The target is a DUF2934 domain-containing protein from Paracoccaceae, possibly a single domain of it.

Target sequence: MAETKEKTPKTPEQTAMRKAVRLVAYTAWLQDFRANNPDATAEQRKVAWTAAKQGEIRKGRKIIKALKRKGYDLTKPERATEAA

Its site combines helical residues, including L23, T27, A28, Q31, D32, I63, L67 and K70, with a loop stretch running from G71 to P77. The binder is a 93-residue minibinder that meets it mainly through helices 3 and 4.

Starting binder, the first running best: SYKNMSKKEIAELFRKNAYNFLKKELGEEKADEKIKEYDKLVAAEAKSGGGSELKIAVLNLFVIVLRVALESASSEGLNVLIRLFWALLDKIN

All complexes here are modeled, and every binding outcome is a prediction drawn from them, not a measurement.

## Positions 66 and 78

Q: Binder L66, in helix 3, rests on target L67 and L74, and binder L78, in helix 4, on target Y72. Is predicted binding gained or reduced with L to V at position 66 and L to I at position 78?

A: Reduced. V66 keeps target L67 but loses L74, while I78 stays on target Y72, joined by binder I82. The shorter valine may cover less surface in this setting, though the mutations are not separated.

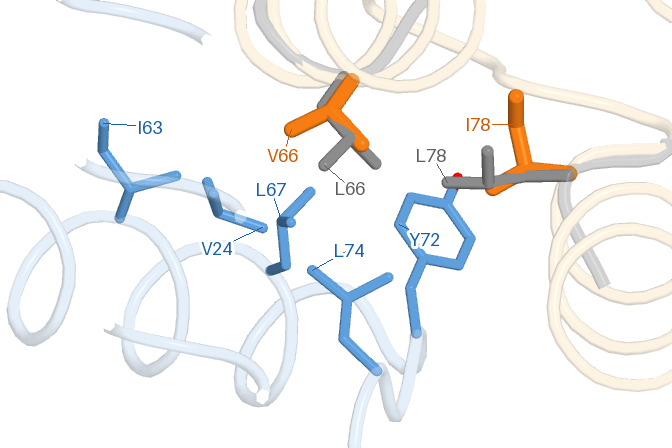
L to V at 66 and L to I at 78 near target L67, Y72 and L74, with old side chains gray, new ones orange and target residues blue. The close-ups each come from a single predicted structure, whose polar contacts are dashed; only those that persist from model to model count as bonds in the text.

## Position 1

Q: Binder S1, in a loop, only grazes target E82. How would you classify the predicted effect of S to T at position 1: increased, decreased or unchanged binding?

A: Essentially unchanged. T1 lies against target A84, and binder K3 gains packing and a backbone hydrogen bond with target T81. Contacts between chain ends probably count for little.

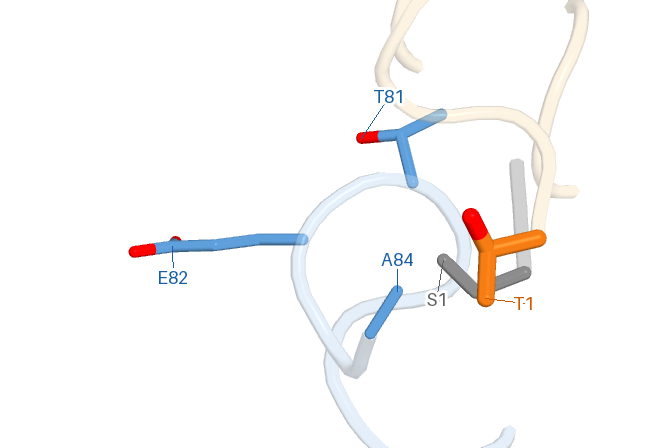
S to T at 1, beside target T81, E82 and A84.

## Positions 59 and 86

Q: Binder L59, in helix 3, touches target L23. Binder W86, in helix 4, lies against target L23 and K76 and hydrogen-bonds to the L74 backbone. Suppose we introduce L to R at position 59 and W to L at position 86. What happens?

A: Predicted binding weakens greatly, and no reliable complex emerges. Leucine lacks tryptophan's broad ring and hydrogen-bond donor, a plausible cause, but the arginine could also contribute.

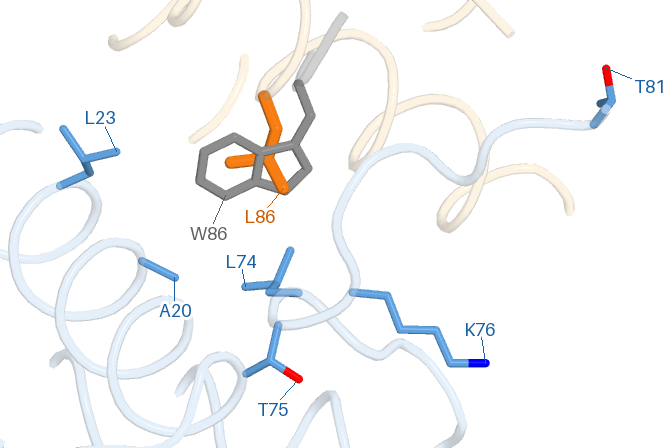
W to L at 86, with target L23, L74, T75 and K76.

## Positions 3 and 82

Q: Binder K3, in a loop, forms a salt bridge with target E82, and binder I82, in helix 4, contacts target L74. Could K to S at position 3 and I to L at position 82 boost binding?

A: No, predicted binding stays level. S3 has no lasting partner, while L82 still meets target L74. The salt bridge seems dispensable, and leucine offers similar nonpolar bulk.

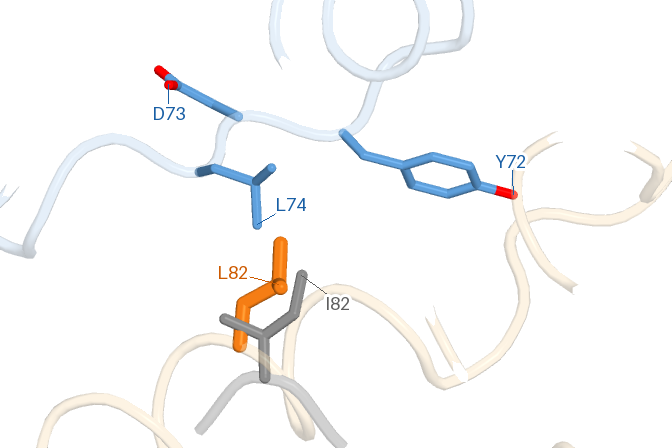
I to L at 82, near target Y72, D73 and L74.

## Lysine at position 67

Q: Binder R67, in helix 3, presses on target A28, hydrogen-bonds to its backbone and to Q31, and forms a salt bridge with D32. Is predicted binding gained or reduced with R to K at position 67?

A: Neither; it is about the same. K67 only brushes target A28 and Q31, so the contacts don't explain the result. Keeping a positive charge near target D32 may suffice.

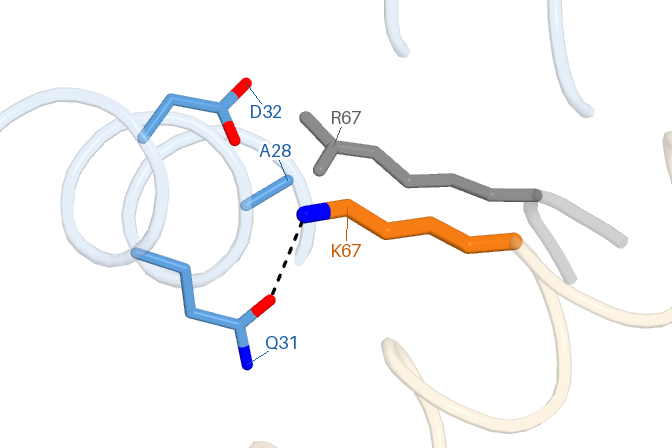
R to K at 67, facing target A28, Q31 and D32.

## Methionine at position 67

Q: The running best still has R67 engaging target A28, Q31 and D32. With R to M at position 67, is predicted binding increased, decreased or unchanged?

A: Decreased, and the binder's placement becomes uncertain. Methionine is long but uncharged. Since lysine is tolerated, this polar patch probably favors positive charge more than any particular hydrogen bond.

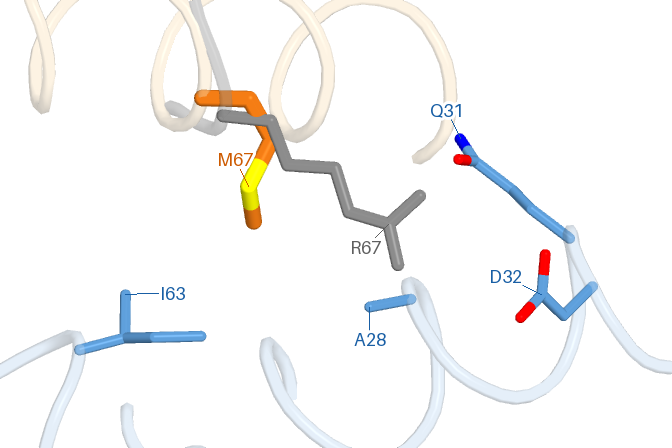
R to M at 67, with target A28, Q31, D32 and I63.

## Position 66

Q: Binder L66 sits against target L67 and L74. Suppose we make L to F at position 66. What happens to binding?

A: It is predicted to weaken. F66 touches the same leucines, so the contacts give no explanation. A rigid ring may simply fit less well than an aliphatic side chain.

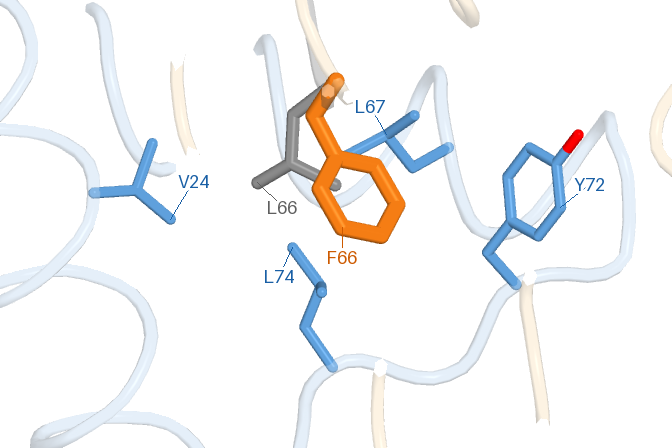
L to F at 66, among target V24, L67, Y72 and L74.

## Positions 76 and 78

Q: Binder E76, in a loop, skims target Y72, while binder L78 rests on it. Could E to D at position 76 and L to I at position 78 strengthen binding?

A: No, it is expected to stay level. D76 makes no stable contact, and I78 and binder I82 both meet target Y72. Isoleucine looks acceptable here, which points tentatively to V66 in the earlier loss.

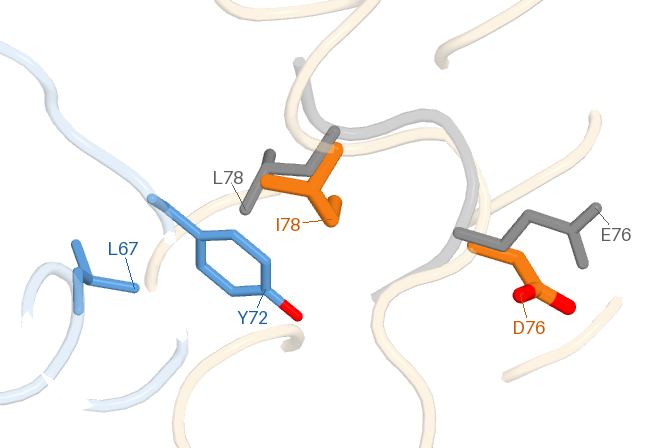
E to D at 76 and L to I at 78, near target L67 and Y72.

## Position 86

Q: Binder W86 spans target L23 and K76 and hydrogen-bonds to the L74 backbone. Is predicted binding gained or reduced with W to E at position 86?

A: Sharply reduced, with no dependable docking. This single mutation shows how sensitive the position is. Glutamate could in principle pair with target K76, but it probably cannot replace the ring's packing or its donated hydrogen bond.

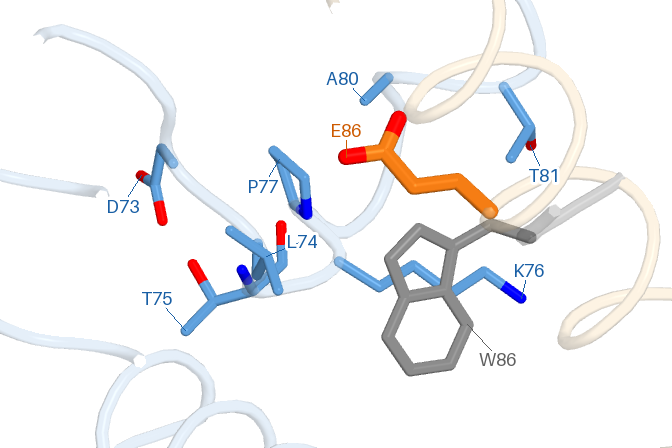
W to E at 86, overlaid on the earlier design's pose, near target L74, T75, K76 and P77.

## Positions 66 and 70

Q: In helix 3, binder L66 contacts target L67 and L74, and binder L70 contacts target I63, A66 and L67. How would you classify predicted binding after L to E at position 66 and L to F at position 70?

A: Greatly decreased, and the model cannot place the binder with confidence. Burying a charge among leucines is likely costly, although the phenylalanine's share is unknown.

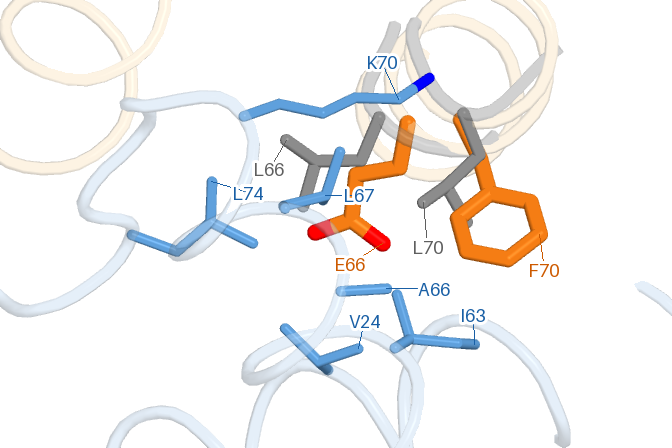
L to E at 66 and L to F at 70, with target I63, A66, L67 and L74.

## Positions 62 and 69

Q: Also in helix 3, binder F62 leans on target L74, and binder A69 makes a backbone hydrogen bond with target K70. Suppose we introduce F to E at position 62 and A to L at position 69. What follows?

A: Predicted binding falls steeply, leaving no trustworthy arrangement. Glutamate may suit the nonpolar surface poorly, leucine may crowd a close approach, or both.

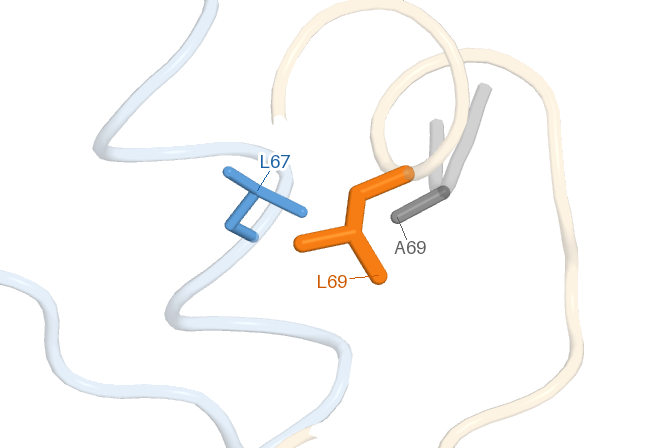
A to L at 69, overlaid on the earlier design's pose, near target L67.

## Position 59

Q: Binder L59 lies against target L23. Could L to K at position 59 boost binding?

A: Yes, the predicted gain is large, and this design becomes the running best. K59 still touches target L23, binder F85 joins it there, and binder R67 loses its hydrogen bond to the target A28 backbone. These shifts hardly explain so large a gain. Lysine may pack with its carbon chain while its charge stays in water. If so, the earlier loss with arginine here may owe more to the accompanying removal of W86.

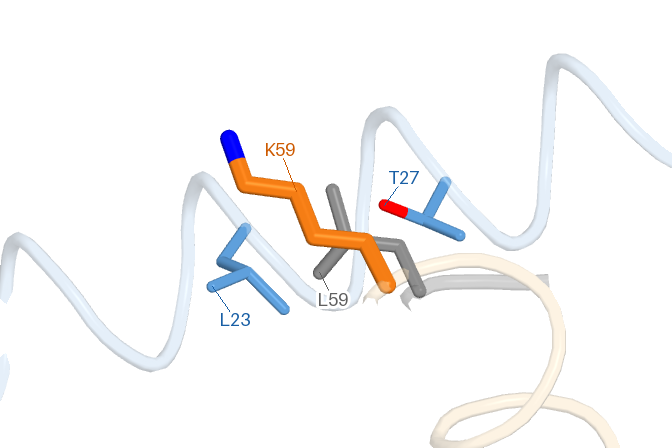
L to K at 59, beside target L23 and T27.

## Positions 70 and 72

Q: In the running best, now carrying K59, binder L70 meets target I63 and L67, and binder S72, in a loop, makes a backbone hydrogen bond with target K70. Is predicted binding gained or reduced with L to V at position 70 and S to A at position 72?

A: Gained, and both mutations enter the running best. V70 keeps its packing and adds a backbone hydrogen bond with target K70, while A72 preserves the existing one. The end of helix 3 may seat better, but neither mutation can be credited alone.

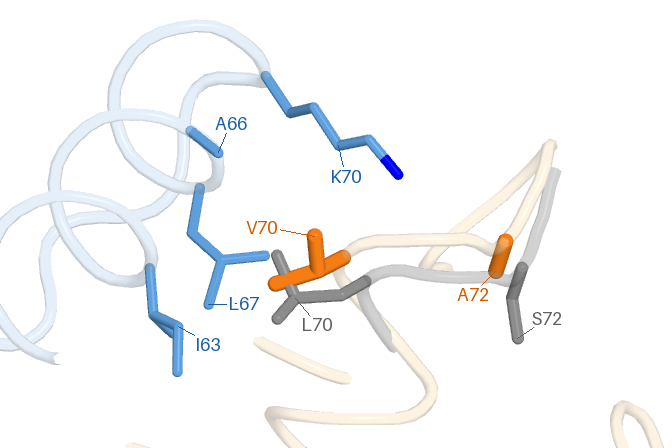
L to V at 70 and S to A at 72, with target I63, A66, L67 and K70.

## Positions 64 and 66

Q: Binder I64, in helix 3, scarcely reaches target Q31, and binder L66 contacts target L67 and L74. With I to T at position 64 and L to V at position 66, is predicted binding increased, decreased or unchanged?

A: Increased, so both are carried into the running best. T64 hydrogen-bonds to target Q31, while binder N60 gives up a hydrogen bond to it. V66 keeps only target L74, and binder F62 settles against target L23. Threonine's hydroxyl plausibly suits the glutamine. Valine appeared earlier in a design predicted to bind worse, so either its effect depends on context or threonine outweighs it.

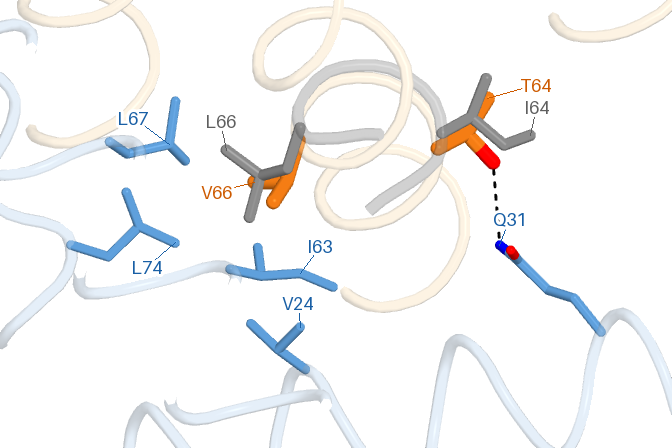
I to T at 64 and L to V at 66, near target Q31, L67 and L74.

## Positions 60 and 70

Q: Binder N60, in helix 3, touches target Q31 and makes a backbone hydrogen bond with it. Binder V70 contacts target I63 and L67, with a backbone hydrogen bond to K70. Suppose we introduce N to S at position 60 and V to Y at position 70. What happens?

A: Little change is predicted, and the running best stands. S60 keeps the backbone bond and adds hydrogen bonding to target Q31. Y70 lies on target I63 and A66, giving up L67 and K70, and binder I82 reaches target Y72. Gains and losses may cancel, and position 70 apparently has room for a ring.

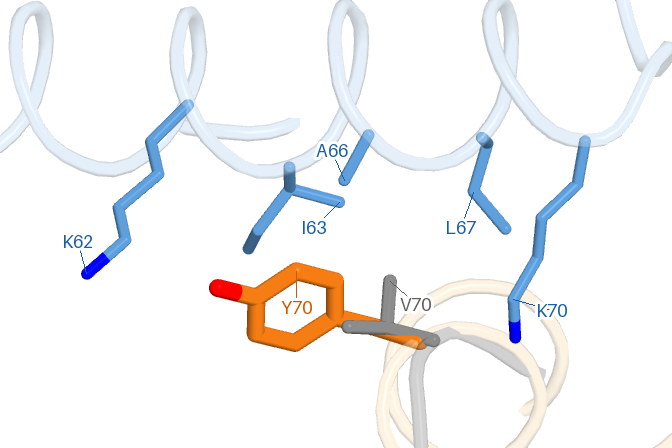
V to Y at 70, with target I63, A66, L67 and K70.

## Positions 62 and 71

Q: In helix 3, binder F62 now rests on target L23, and binder E71 grazes target K70. Could F to Y at position 62 and E to G at position 71 improve binding?

A: No, predicted binding holds level, and neither mutation is kept. Y62 stays on target L23, G71 remains marginal to target K70, and binder L78 picks up target L67. Retaining the aromatic ring probably preserves the packing.

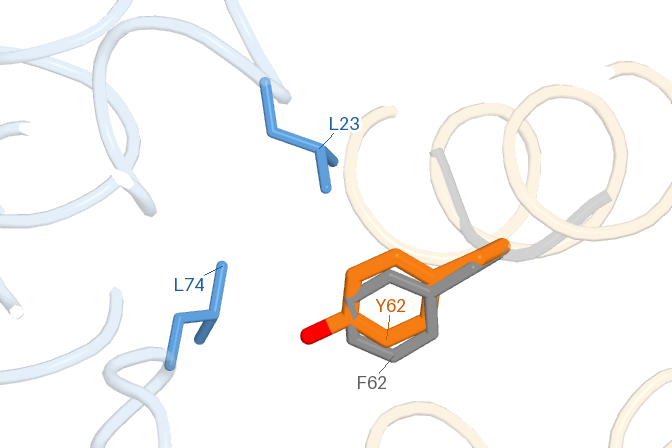
F to Y at 62, near target L23 and L74.

## What the target wants

The best design overall carries K59, T64, V66, V70 and A72. It has a confidently modeled interface and is predicted to bind far better than the start.

Its sequence: SYKNMSKKEIAELFRKNAYNFLKKELGEEKADEKIKEYDKLVAAEAKSGGGSELKIAVKNLFVTVVRVAVEAASSEGLNVLIRLFWALLDKIN

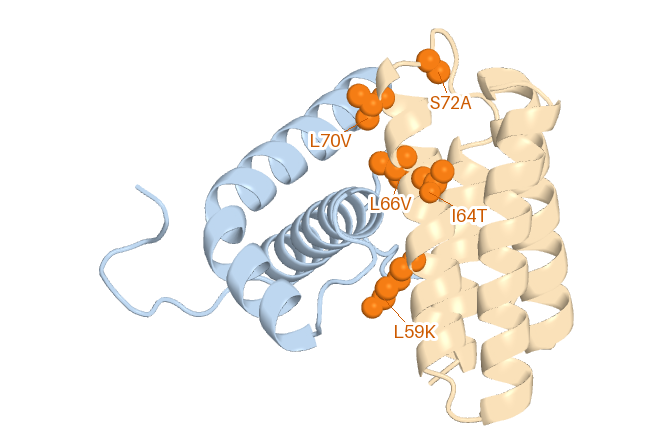
The whole final complex, with the target pale blue, the binder pale orange and side chains that differ from the start as orange spheres.

The predictions favor a nonpolar core with polar edges. Binder positions 62, 63, 66, 70, 78, 82 and 85 cover target L23, T27, A28, I63, L67, Y72 and L74, with an aromatic ring favored at 62 and an aliphatic side chain at 66. Tryptophan at binder position 86 appears to anchor the target loop from L74 to P77, beside the salt bridge from binder D90 to target K76.

At the edges, lysine at binder position 59 gives the clearest predicted gain. The models also favor a positive charge at 67 near target D32, small polar side chains at 60 and 64 facing target Q31, and backbone hydrogen bonds from binder positions 69, 70 and 72 to target K70.

They disfavor replacing binder W86, putting phenylalanine at 66 and removing the charge at 67. Glutamate at 62 or 66 and leucine at 69 also look risky, though each is seen only alongside another mutation. Changes at the binder's N-terminus appear to matter little.